# Exploring a minibinder for YmxH

The target is the uncharacterized protein YmxH from Bacillus subtilis.

Target sequence: MRLSELSGKEIVDIKRAERLGVLGQTDLEINEQDGQITALLIPTVKWFGLRKQGHDIRVPWHHIQKIGSDMIILDVPEEMPPRQE

Starting binder: RRLSMKEFARFMVKNPEKALNSAAQIVLKEEGTGESVSEIRNSLRPRKDKDGNLLVLRKDTGEIVDIFPAQ

Structure prediction before any mutation:
Amino acid sequence: MRLSELSGKEIVDIKRAERLGVLGQTDLEINEQDGQITALLIPTVKWFGLRKQGHDIRVPWHHIQKIGSDMIILDVPEEMPPRQE
Amino acid sequence: RRLSMKEFARFMVKNPEKALNSAAQIVLKEEGTGESVSEIRNSLRPRKDKDGNLLVLRKDTGEIVDIFPAQ
Repeated sequence: MRLSELSGKEIVDIKRAERLGVLGQTDLEINEQDGQITALLIPTVKWFGLRKQGHDIRVPWHHIQKIGSDMIILDVPEEMPPRQE
Repeated sequence: RRLSMKEFARFMVKNPEKALNSAAQIVLKEEGTGESVSEIRNSLRPRKDKDGNLLVLRKDTGEIVDIFPAQ
């Protein structure tokens, strides 16, 4: 699979069995010493039906359960977007 | 350490041995066959094409499992 194909896949929360939105532009966090991907960084995405903008969401790589042809399945225990609180 | 997709691809083209680690991570999430990342990595090899793109192939079948575009 080409990594650029992550864009356009639907994000699904495995625990809630809910569709969270479609993945747009995504940056990667890597460890430059060994080339491992440590996280996806999602700067502008509707999460959990919320329309908040300007919040980066860091999804650690090991929270990704599966990358399918049309969807990415995440384990999202406390990934609710941070509040301004 | 934060890289765009284009920056990530350019970094991996320049660092084929590191790209095997990334490619193995992706394969694990796509296939999830019970292999470890290390086992998957050891089953892969890098190859550059004539345009400078980095291809990652399975050693046993020659299947291309990932492509890091040079541009």

Every gain, loss or tie described here, like every structure, comes from computation rather than measurement.

## Ile26Leu and Asp66Asn

What do Ile26Leu in the binder's second helix and Asp66Asn in its fourth strand change?

Prediction: The mutant scores about level with the starting design, which remains the running best. Leu26 still touches target Leu3 and Trp61 but loses Ile37. Asn66 hydrogen-bonds to the backbone of target Met1, which the aspartate only grazed. The two changes may offset each other, or both may matter little.

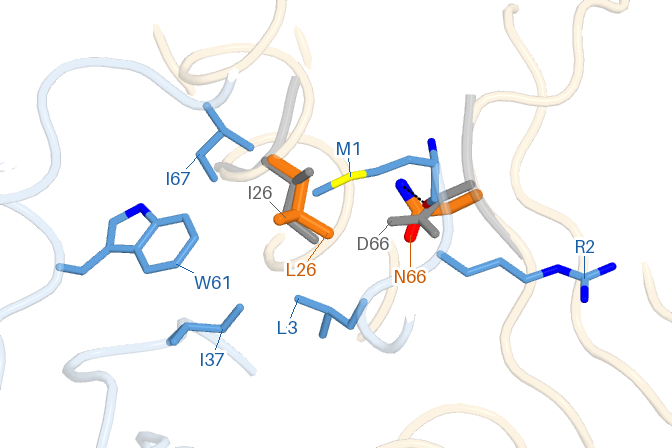
Ile26Leu and Asp66Asn, with old side chains gray, new ones orange, and target residues including Met1, Leu3, Ile37 and Trp61 blue. Dashes in these pictures mark polar contacts in a single prediction; the text follows the consensus of the predictions, so the two can differ.

## Ser38Glu and Asp66Phe

How does the binder fare with Ser38Glu in the third helix and Asp66Phe in the fourth strand?

Prediction: The modelled interface improves, and this mutant becomes the running best. Where aspartate made little contact, Phe66 lies against target Met1, Arg2, Leu3 and Leu6. An aromatic ring plausibly suits this largely nonpolar patch better than a carboxylate. Binder position 38 has no lasting target contact before or after, so Phe66 is the likelier contributor, although the swaps are not tested separately.

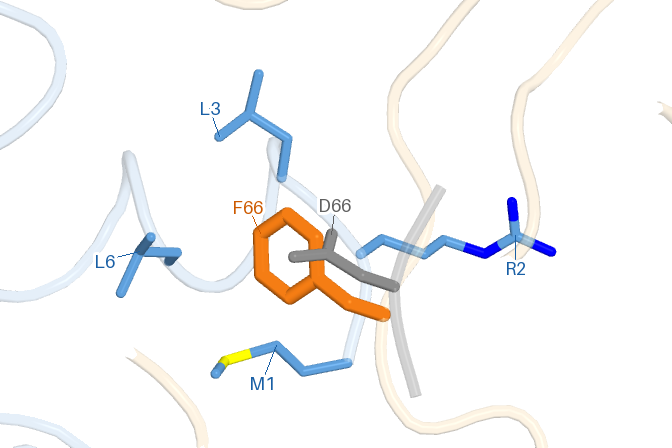
Asp66Phe beside target Met1, Arg2, Leu3 and Leu6.

## Ile26Phe, Lys29Leu and Glu30Met

What happens when Ile26Phe, Lys29Leu and Glu30Met make the second helix more hydrophobic?

Prediction: The result is roughly a tie, so the running best stands. Phe26 adds contact with target Ile67, and Met30 trades a backbone hydrogen bond to target Lys66 for packing against Met1 and Ile67. Leu29 keeps the lysine's packing partners but drops its hydrogen bond to the backbone of target Ile64. Added nonpolar contact may simply balance the lost bonds.

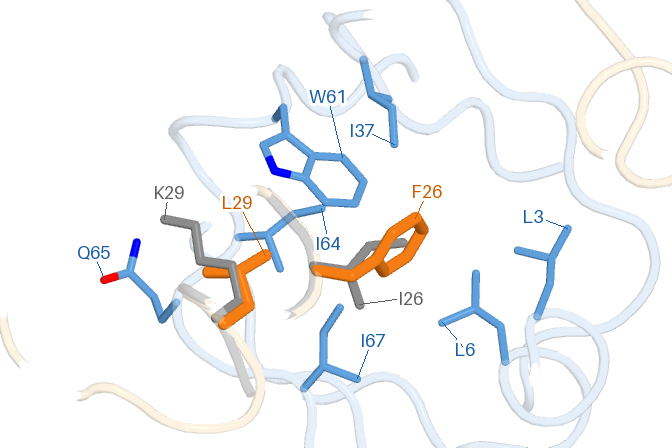
Lys29Leu and Ile26Phe among target residues including Ile37, Trp61, Ile64 and Ile67.

## Ala9Leu and Gln25Met

Where do Ala9Leu in the first helix and Gln25Met in the second leave the design?

Prediction: It scores far below the running best, and neither swap is kept. Leu9, like the alanine, hardly reaches the target. Met25 still rests against target Gln36, Ile37 and Trp61, but cannot reproduce the glutamine's hydrogen bond to the Ile37 backbone. Leaving that backbone group without its partner could be costly, though the added bulk at binder position 9 may also matter.

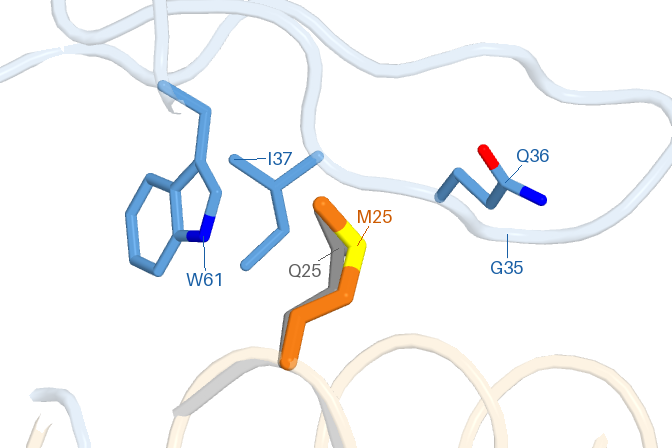
Gln25Met with target Gly35, Gln36, Ile37 and Trp61.

## Leu3Met

What does Leu3Met do on its own in the binder's first strand?

Prediction: The modelled interface improves slightly, and Met3 joins the running best. It preserves the backbone hydrogen bond with target Leu28 and the packing against Ile30, while also reaching Glu32. The longer, flexible side chain seems to cover a little more of this surface, even though binder Phe11 loses touch with target Ile30.

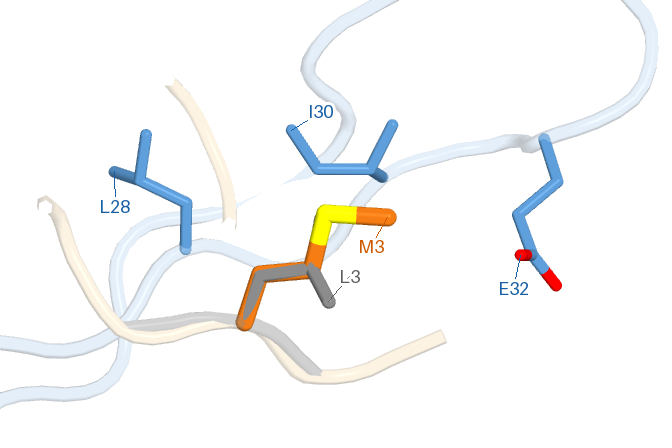
Leu3Met next to target Leu28, Ile30 and Glu32.

## Ser22Ala, Lys29Leu and Pro69Asp

How do Ser22Ala and Lys29Leu in the second helix combine with Pro69Asp in the loop near the binder's end?

Prediction: This mutant scores far below the running best and is set aside. Previously, binder Ser22 and Lys29 hydrogen-bonded to the target backbone at Gly35 and Ile64, respectively, and Pro69 leaned on target Leu3. The mutant cannot be placed reliably on the target, so there are no new contacts to explain the drop or single out a swap.

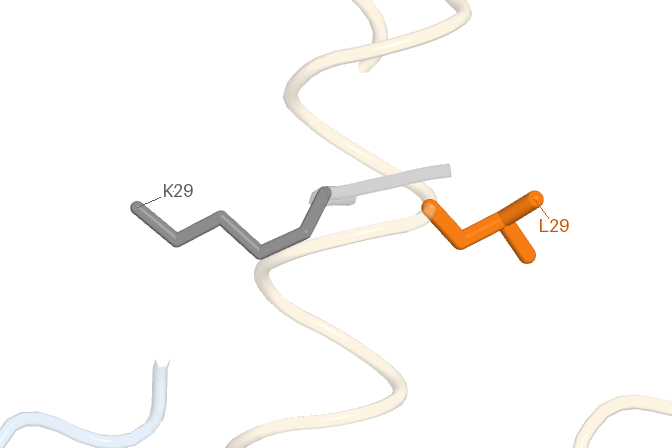
Lys29Leu, with the old binder overlaid on the new pose and no target residue near enough to draw.

## Met3Leu, Asn42Asp and Pro69Asp

What follows from Met3Leu together with two new acidic residues, Asn42Asp and Pro69Asp?

Prediction: The mutant scores about the same as the running best, which is retained. Asp69 replaces the proline's contact with target Leu3 with a salt bridge to target Arg2 and hydrogen bonds to the side chain and backbone of Ser4. Meanwhile, binder Leu3 gives up target Glu32, and position 42, in the third helix, still has no steady partner. A gain in the loop could be masking a small loss in the strand.

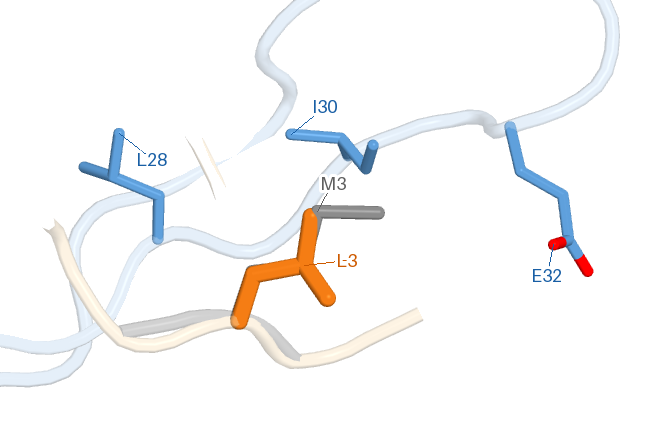
Met3Leu alongside target Leu28, Ile30 and Glu32.

## Met3Trp

How does the first strand respond to the large aromatic side chain of Met3Trp?

Prediction: The modelled interface deteriorates sharply, so Met3 stays. Trp3 has the same target partners, with a backbone bond to Leu28 and packing against Ile30 and Glu32. Elsewhere, binder Arg1 loses target Glu32 and binder Ile26 loses target Leu6. The rigid ring may disturb how the binder sits, but the contacts do not fully explain so large a drop.

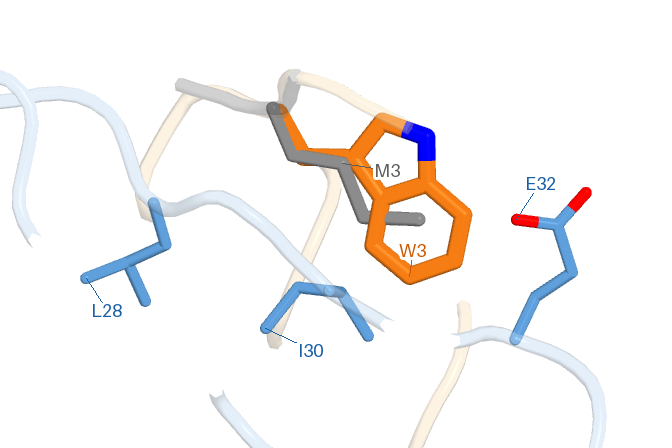
Met3Trp with target Leu28, Ile30 and Glu32.

## Met3Ala and Lys29Met

What is the effect of trimming a side chain with Met3Ala and removing a charge with Lys29Met?

Prediction: The pair scores below the running best and is not carried forward. Ala3 holds the backbone bond to target Leu28 but is too short to reach Ile30 or Glu32. Met29 adds contact with target Gln65 while losing the hydrogen bond to Ile64. Thinner packing along the strand is a plausible cause, though either swap could contribute.

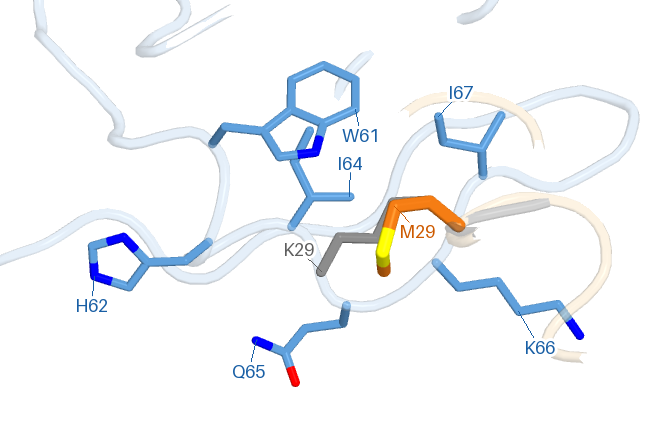
Lys29Met near target residues including Trp61, Ile64, Gln65 and Ile67.

## Met3Leu, Phe66Met and Ile67Val

How do Met3Leu, Phe66Met and Ile67Val, all nonpolar swaps in strands, compare with the running best?

Prediction: The modelled interface deteriorates, and none is adopted. Met66 touches only target Met1, whereas the phenylalanine also covered Arg2, Leu3 and Leu6. Binder Val67 preserves the backbone bonds to target Met1 and Leu3, and binder Leu3 again loses target Glu32. The shrunken footprint at position 66 suggests that the ring is useful, without isolating its effect.

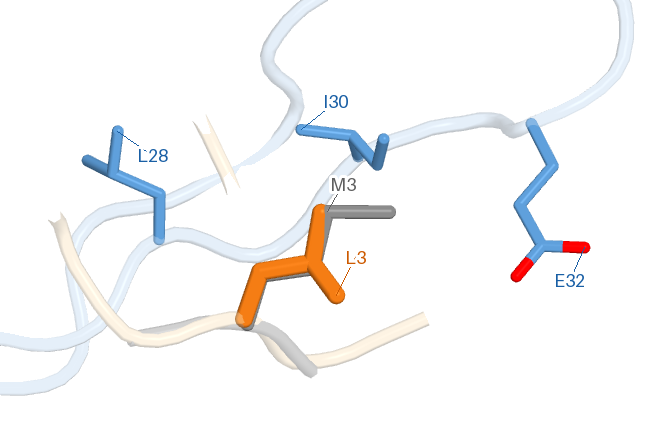
Met3Leu shown with target Leu28, Ile30 and Glu32.

## Met3Leu, Ala9Ser and Ile26Phe

What comes of combining Met3Leu with the helix swaps Ala9Ser and Ile26Phe?

Prediction: The modelled interface holds about steady, leaving the running best in place. Phe26 keeps target Leu6, Ile37 and Trp61 and adds Met1, Leu3 and Ile67. Ser9 only brushes the target, binder Leu3 loses target Glu32, and binder Met5 shifts from target Leu23, Gly24 and Leu28 to Leu3 and Leu6. Wider contact at one position need not improve the whole interface.

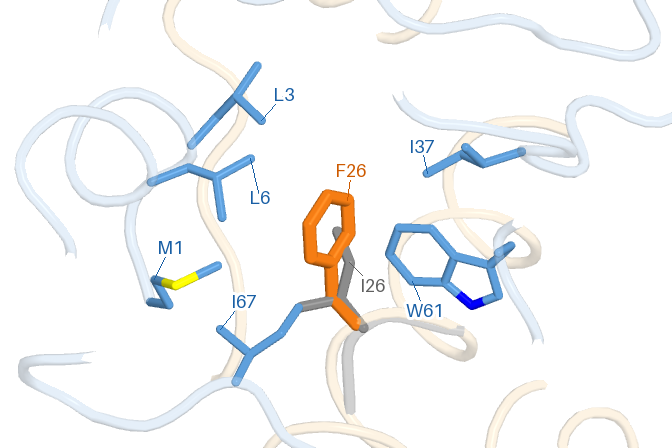
Ile26Phe amid target Met1, Leu3, Leu6, Ile37, Trp61 and Ile67.

## Arg1His, Arg2His and Phe66Trp

How does the design fare with Arg1His and Arg2His in the first strand and Phe66Trp in the fourth?

Prediction: It scores far below the running best, and all three swaps are dropped. His1 keeps the arginine's contacts. His2 hydrogen-bonds to target Asp27 but loses the salt bridges to Asp27 and Asp56, as expected of a shorter, mostly neutral side chain. Trp66 loses target Met1. Poorer charge pairing is a likely factor, but it cannot be separated from the other changes.

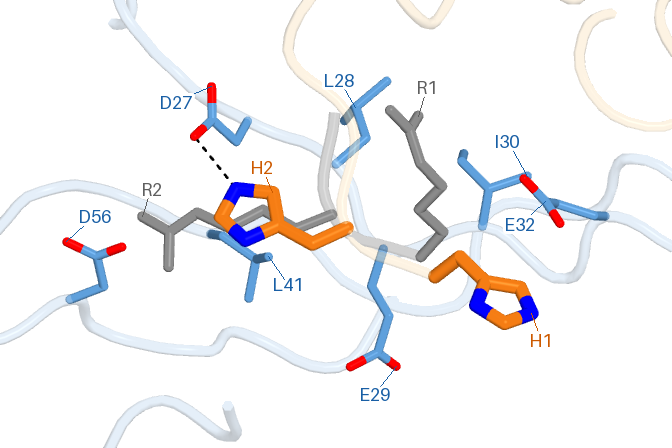
Arg2His and Arg1His with target residues including Asp27, Ile30, Glu32 and Asp56.

## Lys14Glu, Ser22Ala and Pro69Asp

What happens when Lys14Glu in the first helix accompanies Ser22Ala and Pro69Asp?

Prediction: Scoring slightly above the running best, this mutant takes its place. Asp69 again leaves the proline's partner, target Leu3, to form a salt bridge with Arg2 and hydrogen bonds with Ser4. Ala22 stays against target Ile37 but loses the bond to Gly35, and binder position 14 has no steady contact either way. The loop's new polar contacts may outweigh that loss.

Ser22Ala and Pro69Asp fared very poorly alongside Lys29Leu, yet Lys29Leu also appeared in a neutral mutant. A swap's effect seems to depend on its company.

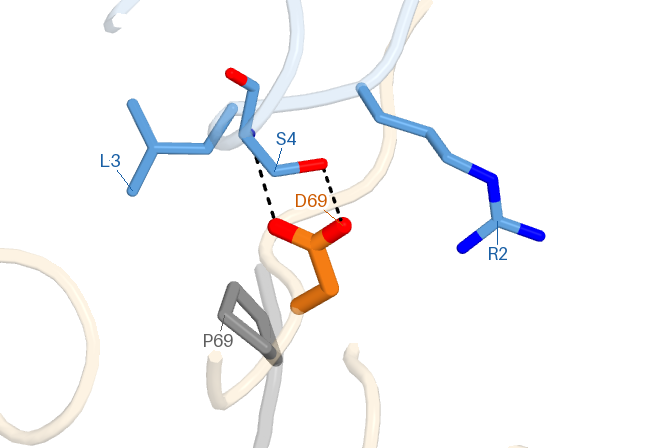
Pro69Asp beside target Arg2, Leu3 and Ser4.

## Phe8Leu

What does Phe8Leu, from aromatic to aliphatic, do in the first helix?

Prediction: The modelled interface deteriorates, so Phe8 is retained. The phenylalanine spans target Leu3, Leu28, Ile30 and Ile37, while leucine no longer reaches Ile37. The smaller side chain probably fills this hydrophobic patch less completely.

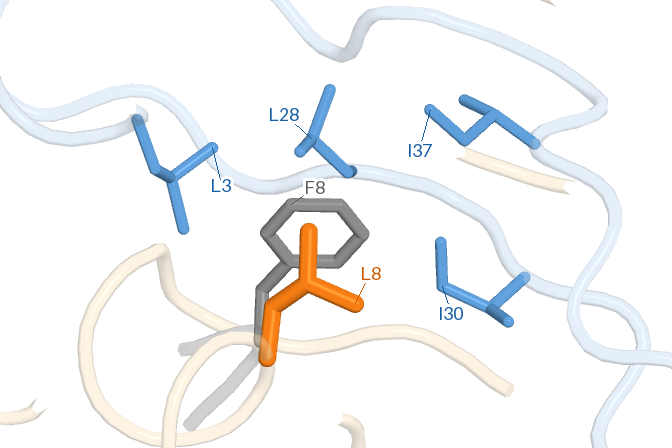
Phe8Leu among target Leu3, Leu28, Ile30 and Ile37.

## Phe8Met and Phe11His

And what if the same helix receives Phe8Met and Phe11His?

Prediction: The mutant scores below the running best and is discarded. Met8 reaches the same target residues as phenylalanine, including Ile37, but His11 only skims target Glu32, where Phe11 rested. Binder Arg1 and Met3 lose that contact too. The cost may lie around target Glu32, in a flexible chain fitting less snugly than the ring at position 8, or both.

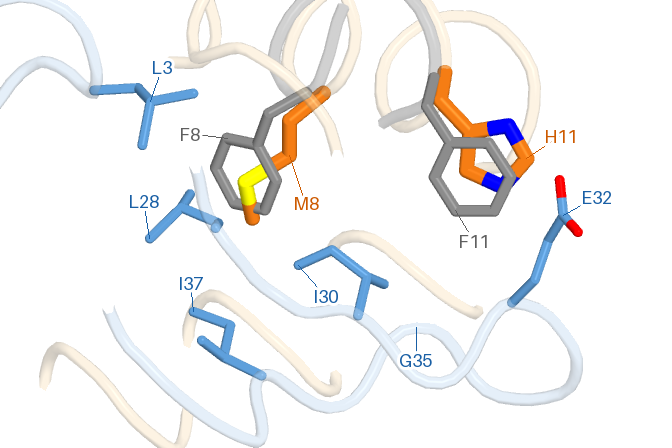
Phe8Met and Phe11His with target residues including Leu28, Ile30, Glu32 and Ile37.

## Asp69Lys

How does the charge reversal Asp69Lys in the binder's loop affect the design?

Prediction: The modelled interface deteriorates greatly, and Asp69 stays. The salt bridge to target Arg2 and the hydrogen bonds to Ser4 disappear, and the lysine puts a positive charge close to that arginine. As a lone swap, this is good evidence that the site favors an acidic partner over a basic one in the predictions.

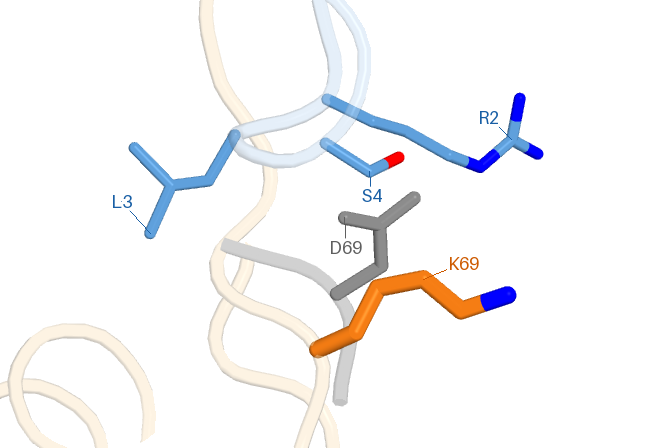
Asp69Lys next to target Arg2, Leu3 and Ser4.

## Met5Ala

What results from shortening a first-helix side chain with Met5Ala?

Prediction: The alanine mutant scores below the running best and is not kept. Met5 nestles against target Leu3, Leu23 and Leu28, whereas Ala5 makes only glancing contact with the target. A methyl group appears too small for this cluster of leucines.

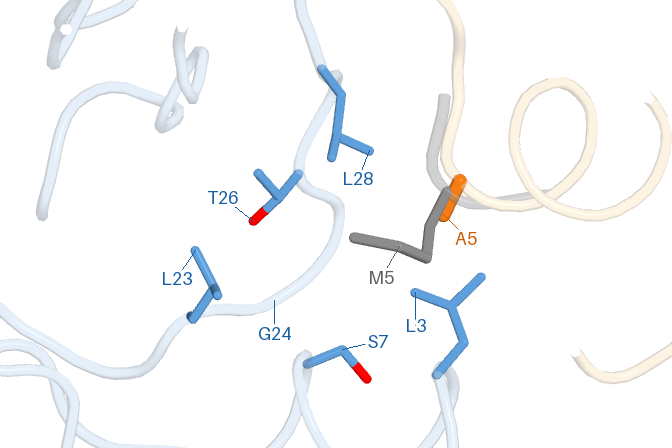
Met5Ala near target residues including Leu3, Leu23 and Leu28.

## Met5Leu and Lys29Tyr

Where does the binder land with Met5Leu in the first helix and Lys29Tyr in the second?

Prediction: It scores on a par with the running best, which stays unchanged. Leu5 keeps target Leu23 and Leu28 and exchanges Leu3 for Ser7 and Gly24. Tyr29 loses the hydrogen bond to target Ile64, but maintains the backbone pairing with Ile67 and adds packing against Lys66. Both seem to be workable substitutes, unless opposing effects cancel.

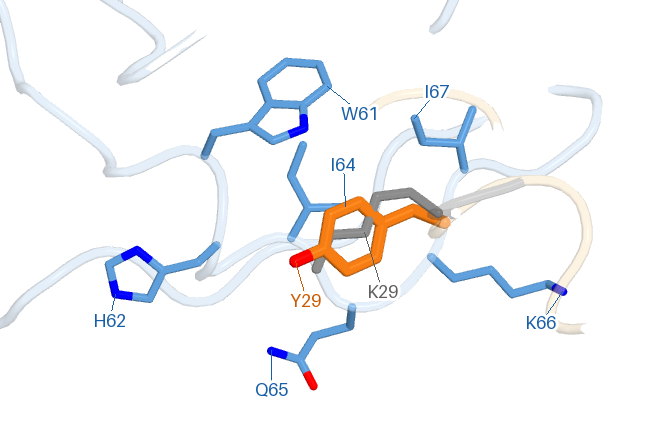
Lys29Tyr with target residues including Trp61, Ile64, Lys66 and Ile67.

## Arg2Lys, Met3Leu and Met5Val

What do Arg2Lys, Met3Leu and Met5Val change near the start of the binder?

Prediction: There is no clear difference, and the running best is kept. Lys2 preserves the salt bridges to target Asp27 and Asp56, suggesting that positive charge matters more here than arginine itself. Binder Leu3 loses target Glu32 as Phe11 regains target Ile30. Val5 gives up target Leu23 and Leu28 but touches Leu3 and Gly24, which may be enough in this combination.

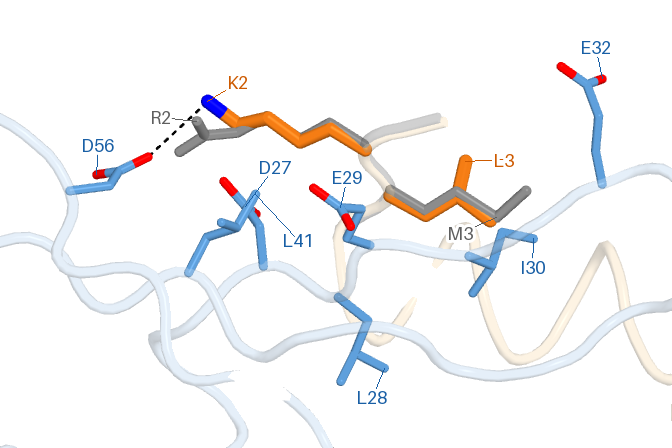
Arg2Lys and Met3Leu alongside target residues including Asp27, Leu28, Ile30 and Asp56.

## The resulting design

The overall best is the mutant that introduced Lys14Glu, Ser22Ala and Pro69Asp on top of Ser38Glu, Asp66Phe and Leu3Met. It scores far above the starting design, and its interface is predicted with confidence.

Final binder: RRMSMKEFARFMVENPEKALNAAAQIVLKEEGTGESVEEIRNSLRPRKDKDGNLLVLRKDTGEIVFIFDAQ

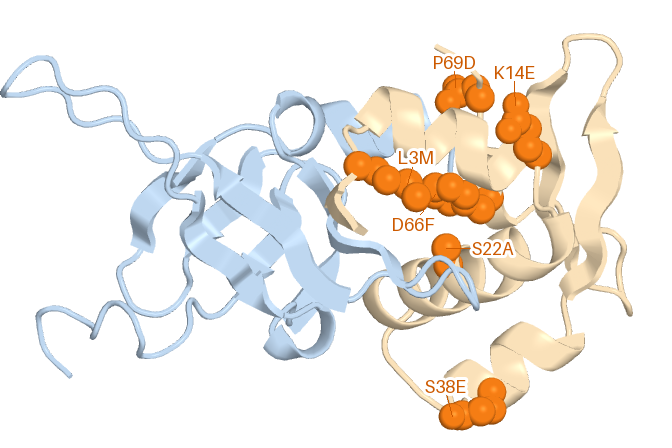
The whole final complex, with the target pale blue, the binder pale orange and the side chains that differ from the start as orange spheres.

## What YmxH wants from a binder

The predictions favor a binder that pairs with the target's backbone and covers the nonpolar surface nearby. Binder positions 1 and 3 pair with target Ile30 and Leu28, position 29 with target Ile67, and positions 65 and 67 with the target's N-terminal segment.

For packing, they favor phenylalanine at binder position 8, reaching target Ile37, and at 66, over target Met1, Leu3 and Leu6. Position 3 suits methionine slightly better than leucine. Position 5 appears to need a nonpolar side chain larger than alanine. Position 26 accepts isoleucine, leucine or phenylalanine in the combinations tried.

For polar contacts, they favor arginine or lysine at binder position 2, facing target Asp27 and Asp56, and aspartate at 69, facing target Arg2 and Ser4. Binder Gln25, bonded to the backbone of target Ile37, also looks worth keeping. The evidence for positions 2, 25 and 66 comes only from combined swaps.

The clearest things to avoid, each predicted to hurt on its own, are tryptophan at binder position 3, alanine at 5, leucine at 8 and lysine at 69.